The target is an effector-binding domain-containing protein from Actinomycetes.

Target sequence: MTRNDDVTFARETGRRLAAVHYEAQPEDIGPKAGDAFRRVAAHLARVGVPIAGPAVSVFEADEDAFHVTSGFVVDRDVEPGEGVEPFRLPEVEVATTTHIGPYQELDKAYDALGRGAAAAGRRVDDTGPMWEEYWSGPETPPAETRTVVFRPLTPRD

Starting minibinder: RRRRSISLRDLAFYLFHLHMQLRFGDPDAEVEIKDNDDDDSVTIIIRTKDGVSDRFNPAERVSFWGDYTFKQEIENGELKVTVTER

In silico complex, binder last:
């Protein structure tokens, strides 16, 4: 396959999300994530702000909790409500790649980002947030599921 | 909180993607996490209402997230995951 050859680099411009922030432990991450996406979608419908792109999750961790921001790309700042608020994706250089396959194989995509960055003389920023775009709905078979993954790069030199 | 055997980040990140695979919103899904003191491994057991489906299992018996190996086995409709440091 050409997955490792498809790592690209881009400057992210700070795209807008309507999103919910939540903290989780391993035992409760699934229900919280599902609830977050449902809450954002319901709120956007309520306030009349259309979804303008994929669903997104942004991941950060500290030693006490796993932090996630989940929502949808929008073209304007959403009126806050029900825990939903405006959020800006990081404005930063990224390594990015598209994964076609089951979510449980995404470890391969993240490994490819690290190798692709190194091959270009760069390094992914292990301290920064990373994020995923989900381009497939629940009806899509796992082998055809499309996910785009992003990791910030450390500054040049 | 068991920081020595597996990081909270990598365990939660793996489980996030497991739940994505299970199509979020299975209200009967249960997750049990056990630390195995004898070899610094962690065991995860997942039960779903109708048993763990083929959507989850067949192609990838082993995943590598961070510095950890996640070995996945299905037995009697339950998913058992053994997590060890690489």
């Amino acid at each position: 396959m050409t997955r490792n050859d498809d790592v690209t680099f881009a400057r992210e411009t700070g795209r807008r999300l309507a999103a919910v922030h939540y903290e989780a432990q391993p035992e409760d991450i699934g229900p919280k994530a599902g609830d977050a996406f449902r809450r954002v979608a319901a709120h956007l419908a309520r306030v009349g702000v259309p979804i303008a792109g994929p669903a997104v999750s942004v991941f950060e961790a500290d030693e006490d909790a796993f932090h996630v921001t989940s929502g949808f790309v929008v073209d304007r700042d959403v009126e806050p409500g029900e825990g939903v608020e405006p959020f800006r994706l990081p404005e930063v250089e990224v390594a990015t790649t598209t994964h076609i396959g089951p979510y449980q194989e995404l470890d391969k995509a993240y490994d490819a980002l690290g190798r692709g960055a190194a091959a270009a003389g760069r390094r992914v920023d292990d301290t920064g947030p990373m994020w995923e775009e989900y381009w497939s709905g629940p009806e899509t078979p796992p082998a055809e599921t499309r996910t785009v993954v992003f990791r910030p790069l450390t500054p040049r030199d | 909180r068991r920081r020595r055997s597996i990081s909270l980040r990598d365990l939660a990140f793996y489980l996030f993607h497991l739940h994505m695979q299970l199509r979020f919103g299975d209200p009967d899904a249960e997750v049990e996490i056990k630390d195995n003191d004898d070899d610094d491994s962690v065991t995860i057991i997942i039960r779903t209402k109708d048993g763990v489906s083929d959507r989850f299992n067949p192609a990838e018996r082993v995943s590598f997230w961070g510095d950890y190996t996640f070995k996945q086995e299905i037995e009697n409709g339950e998913l058992k995951v053994t997590v060890t440091e690489r």

Every structure here is a model, and whether a mutation strengthens, weakens or maintains binding is decided by computation, not measurement.

## Mutant 1: A12R+M20N+F56D+F64Y

In the starting design, our first reference, A12 sits against target P26 and F66, and M20 against target Y103 and Y134. F56 grazes target Q104, while F64's backbone hydrogen-bonds to target D107.

Predicted affinity is far lower, and no reliable complex emerges. Arginine may crowd alanine's spot, and asparagine may suit the tyrosines poorly.

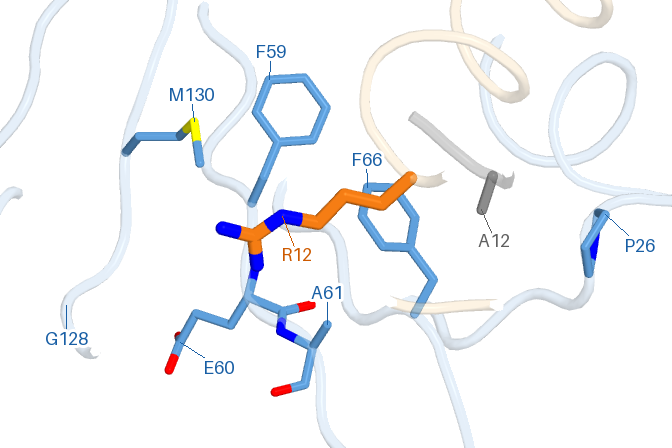
A12R near target P26 and F66, with the old side chain gray, the new one orange and target residues blue. Each close-up shows one of several predicted models, with close polar atoms joined by dashes; the discussion ignores those that don't recur across predictions.

## Mutant 2: R9Y+M20I+I33V+R55Y

R9 touches target A61 and F66, close to the similarly charged R151. M20 meets the target's tyrosine pair, I33 contacts target P26 and E27, and R55 has no steady partner.

This mutant is far inferior by the score, with no dependable binding mode. Branched isoleucine may lack methionine's reach, though any of the four could be responsible.

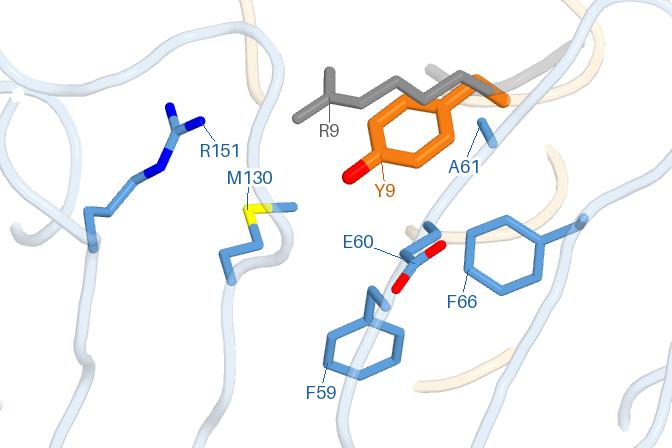
R9Y with target A61, F66 and R151.

## Mutant 3: F13L+F56L

The binder's F13 lies on a hydrophobic patch of target F59, F66, Y110 and M130. F56, in a loop, skims target Q104.

Predicted affinity is about the same, so the reference stays. L13 keeps the patch except Y110, and L56 brushes target P142. Position 13 apparently needs no aromatic ring.

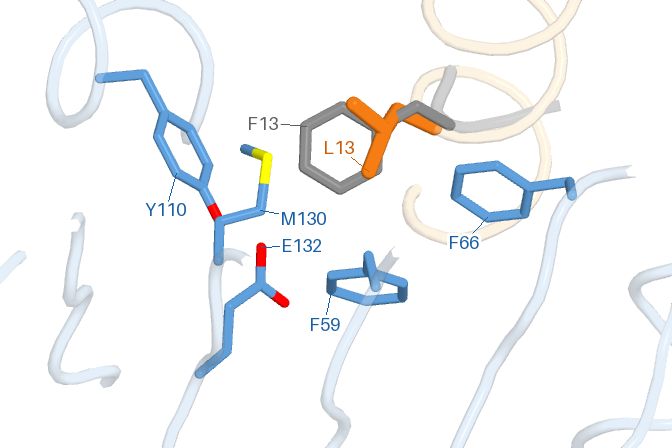
F13L among target F59, F66, Y110 and M130.

## Mutant 4: M20W+W65L

Helical M20 rests on target Y103 and Y134, and strand residue W65 covers target L106, D107 and Y110.

The pair is far inferior by the score, and its placement is uncertain. Tryptophan could be too bulky at 20, or leucine too small at 65.

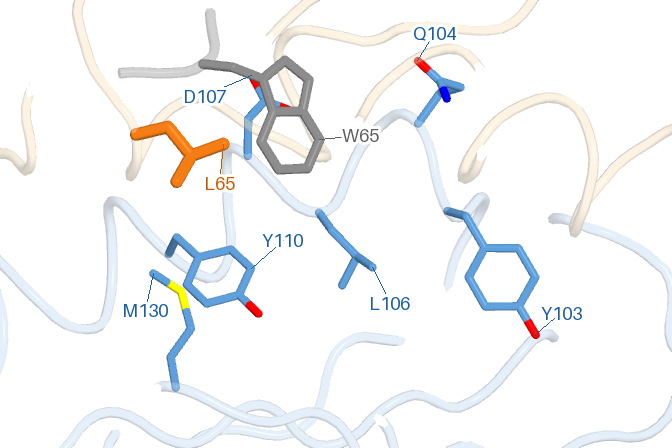
W65L beside target L106, D107 and Y110.

## Mutant 5: F56L+N76D

Both are loop positions: F56 only brushes target Q104, and N76 makes no lasting contact.

Predicted affinity is higher, and this becomes the reference. The mutated residues gain no contacts, so the cause is unclear. Elsewhere, binder R23 hydrogen-bonds to the backbone of target T140, and binder R61 forms a salt bridge with target E105, although that bridge also appeared in mutant 3 without a net gain.

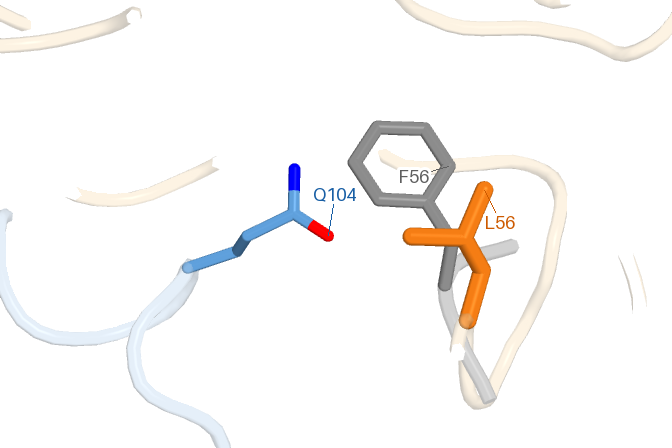
F56L next to target Q104.

## Mutant 6: R9I+F13N+L18V+Q72H

R9 contacts target A61 and F66, and F13 fills the hydrophobic patch. L18 skims target Q104, to which Q72 hydrogen-bonds.

By the score, this one is inferior. I9 keeps both neighbors, but N13 retains only F66, V18 loses touch and H72 drops the hydrogen bond. A short polar residue probably leaves the patch poorly covered.

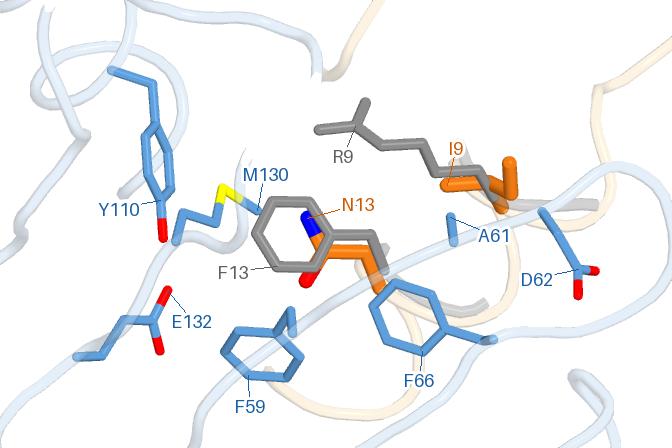
F13N and R9I with target F59, A61, F66 and Y110.

## Mutant 7: A12L+F16W+F24L+R61Y

A12 faces target P26 and F66, and F16 nestles among target I29, A33, S57 and F59. F24 lies along the target helix from G30 to F37, while R61 touches target Q104 and pairs with E105.

Predicted affinity is much lower, with no trustworthy pose. Enlarging residues 12 and 16, a helical turn apart, may push the binder away.

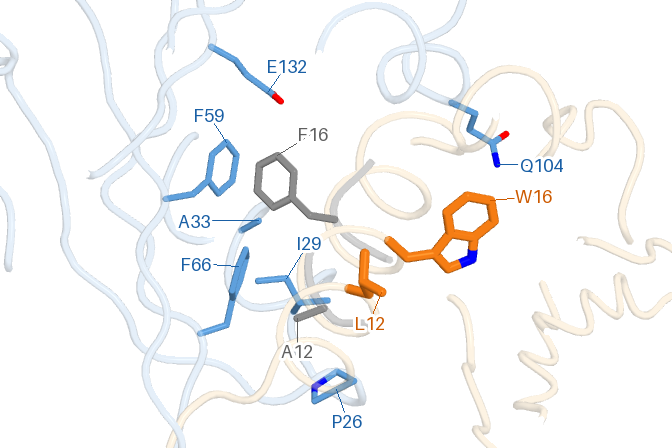
F16W and A12L near target P26, I29, A33 and F59.

## Mutant 8: F13W+Q21W+R23V+P27W

F13 occupies the hydrophobic patch. Q21 hydrogen-bonds to the backbone of target Y103, and R23 to that of target P138 and T140. P27 grazes target P31.

The result is inferior by the score, and the binder shifts. W27 lands on target A33, G34 and R38, but W13, W21 and V23 make no steady contacts, and binder F24 loses much of its packing. The added bulk seems incompatible with the original fit.

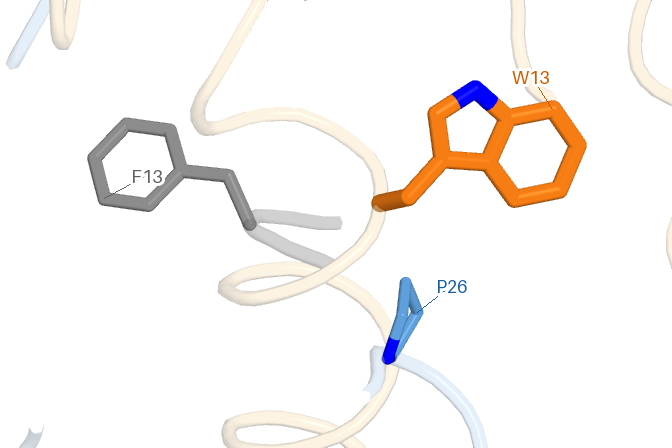
F13W and target P26.

## Mutant 9: R4Q+A12L+F16Y+L56F

R4 forms a salt bridge with target E27. A12 and F16 face the target surface around P26, I29 and F59, and L56, here reverted to phenylalanine, skims target Q104.

Predicted affinity is far lower, and the complex cannot be placed with confidence. Crowding at 12 is again a suspect, as is a hydroxyl in F16's mostly nonpolar surroundings.

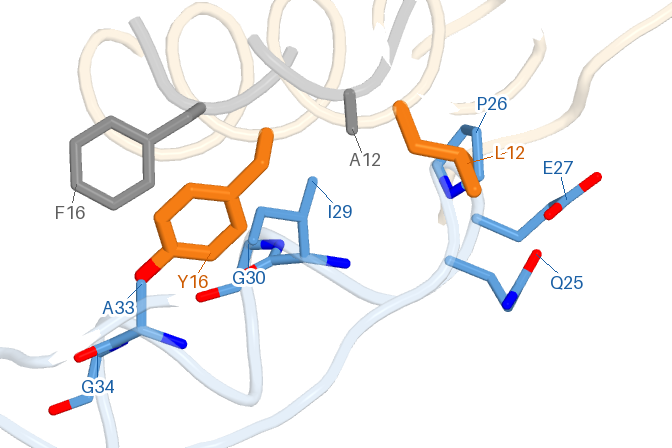
F16Y and A12L with target P26, I29 and A33.

## Mutant 10: A12G+F13M+V62T+F64T

A12 touches target P26 and F66, beside F13 on the hydrophobic patch. V62 has no steady partner, and F64 bonds to target D107 through its backbone.

This combination is superior by the score and becomes the reference. G12 lightly touches target I29 and F66, while M13 keeps all four patch contacts. T62 brushes target K108, and T64 preserves the backbone bond. Binder R9 now reaches target M130 and the backbone of D126, though R23's bond to target T140 disappears. Less bulk at 12 and flexibility at 13 may let the helix settle better, but no mutation is tested alone.

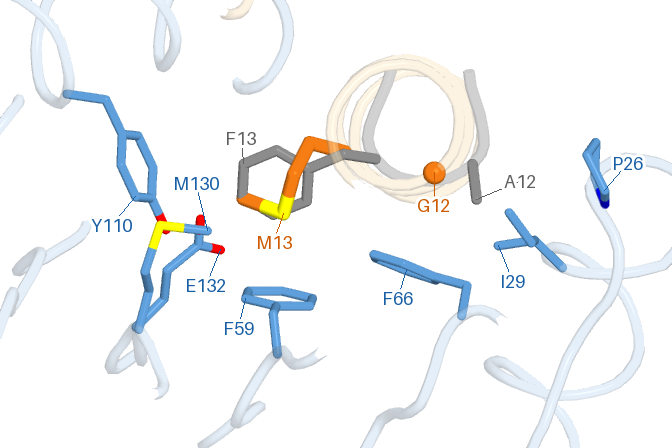
F13M and A12G among target I29, F59, F66, Y110 and M130.

## Mutant 11: R2K+S63A

R2 makes no stable contact, and S63 skims target Q104 and D107.

Predicted affinity is essentially unchanged, and the reference stands. K2 remains free and A63 keeps the same light contacts, suggesting the serine hydroxyl adds little.

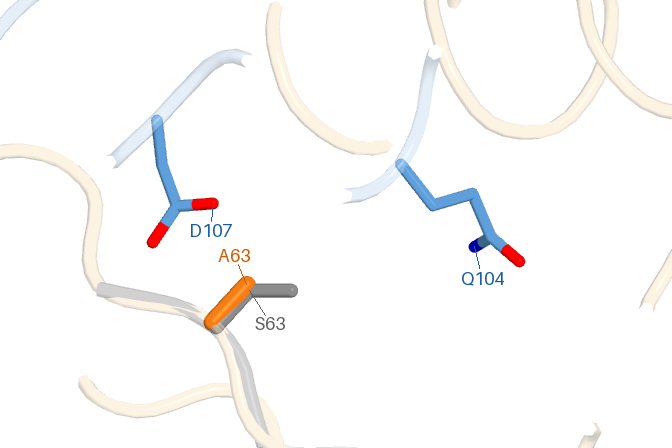
S63A beside target Q104 and D107.

## Mutant 12: F16L+L18F+M20K+R61P

F16 sits between target I29, A33, S57 and F59, and M20 against target Y103 and Y134. L18 and R61 both touch target Q104, L18 only faintly.

The mutant is far inferior by the score and has no convincing pose. Lysine may bring an unwelcome charge to the tyrosines, and proline could distort the binder's strand.

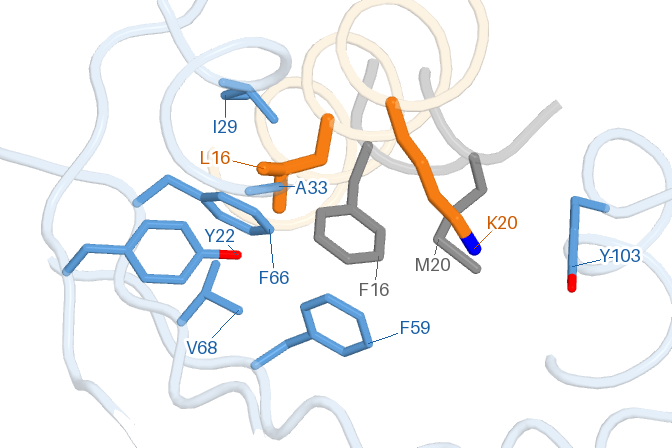
F16L and M20K with target I29, F59 and Y103.

## Mutant 13: L8M+R9N+F16L+R55W

L8 contacts target P26, D64 and A65, and R9 hydrogen-bonds to the backbone of target D126 and G128. F16 fills its site by target F59, while R55 grazes target P138.

Predicted affinity is lower. M8 adds target Q25, and W55 finds target P141 and P142. However, N9 trades arginine's two backbone partners for target D62, and L16 loses target A33 and S57 while gaining F66. The shorter side chains plausibly cost more than the new contacts return.

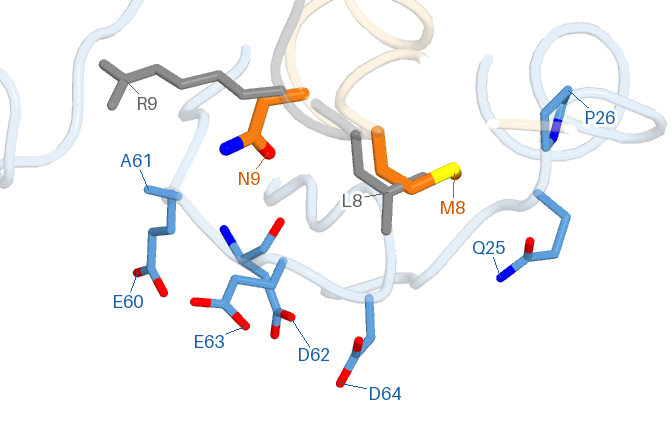
L8M and R9N near target P26, A61, D62 and D64.

## Mutant 14: L18I+S63A

L18 and S63 both brush target Q104, and S63 also skims target D107.

By the score, it is level with the reference, which stays. I18 still grazes Q104, and A63 only D107. Binder R61 gains contacts, including a salt bridge to target D107, but these appear to add little.

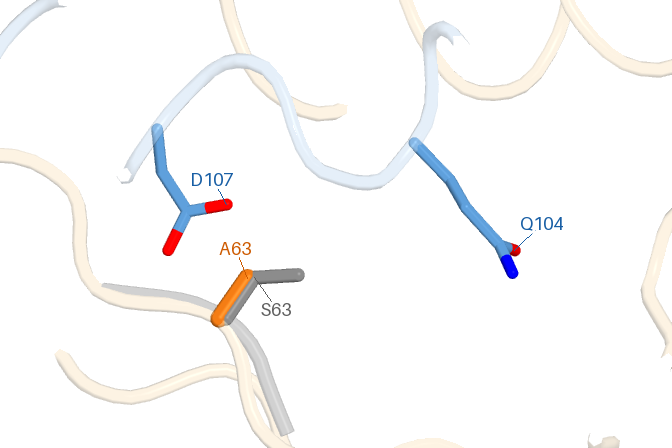
S63A with target Q104 and D107.

## Mutant 15: S41T+S63A

Strand residue S41 has no regular target partner, and S63 lies at the edge of target Q104 and D107.

Predicted affinity holds about steady, and neither mutation is kept. T41 makes no steady contact and A63 mimics serine's, as fits peripheral positions.

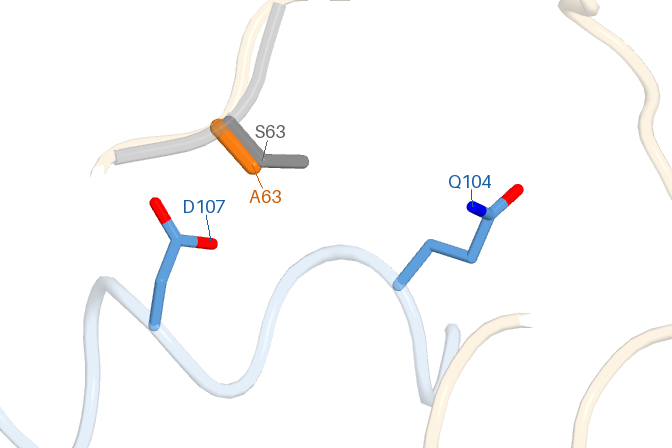
S63A alongside target Q104 and D107.

## Mutant 16: G12S+M13V+L15E+R55D

G12 lightly meets target I29 and F66, and M13 spans the hydrophobic patch. L15 rests on target P26 and I29, and R55 grazes target P138.

Predicted affinity is far lower, with no reliable arrangement. Valine may be too short for the patch, and glutamate puts charge against a nonpolar surface.

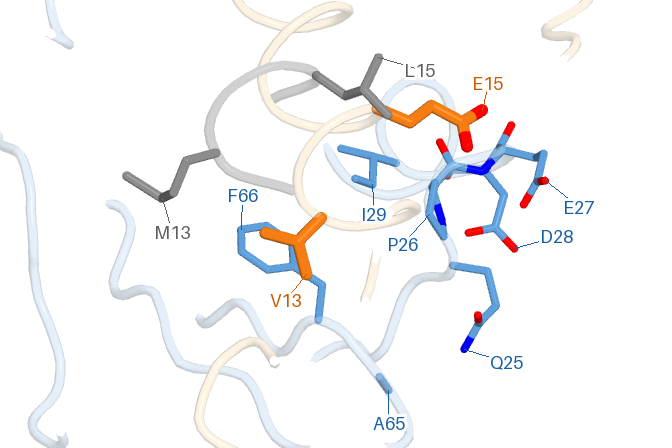
M13V and L15E near target P26, I29 and F66.

## What the target wants

The best design is mutant 10, carrying A12G+F13M+F56L+V62T+F64T+N76D. It is far superior to the start by the score, with a confidently modelled interface.

Final sequence: RRRRSISLRDLGMYLFHLHMQLRFGDPDAEVEIKDNDDDDSVTIIIRTKDGVSDRLNPAERTSTWGDYTFKQEIEDGELKVTVTER

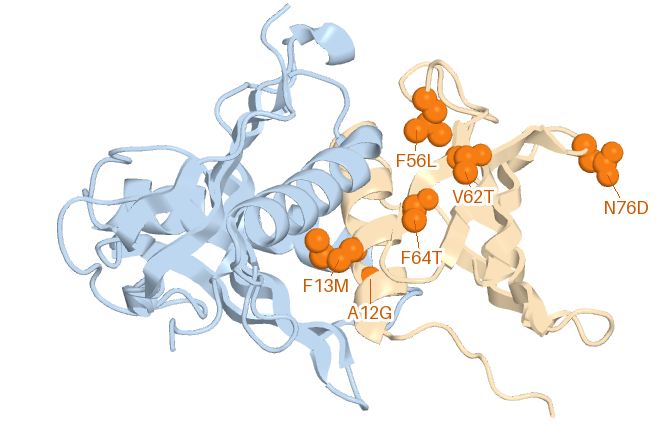
The final complex, with the target pale blue, the binder pale orange and side chains that differ from the start as orange spheres.

The predictions favor a binder helix with a closely fitted hydrophobic face. Position 12 does best with glycine or alanine, and 13 with methionine, phenylalanine or leucine against target F59, F66 and M130. L8, L11 and L15 cover target P26, F16 lies by target I29 and F59, and M20 meets target Y103 and Y134. Beyond the helix, F24 lies along target G30 to F37, and W65 covers target L106 and Y110.

Hydrogen bonds complete the modelled fit: binder R9 to the backbone of target D126 and G128, H17 to target E132, Q21 to the backbone of target Y103, Q72 to target Q104, and T64's backbone to target D107. Binder positions 2, 18, 41 and 63 tolerate conservative swaps.

The predictions disfavor anything larger than alanine at 12, short or oversized residues at 13, charge at 15, and replacing R9, F16 or M20. Those mutations always came with others, so each warning is an inference.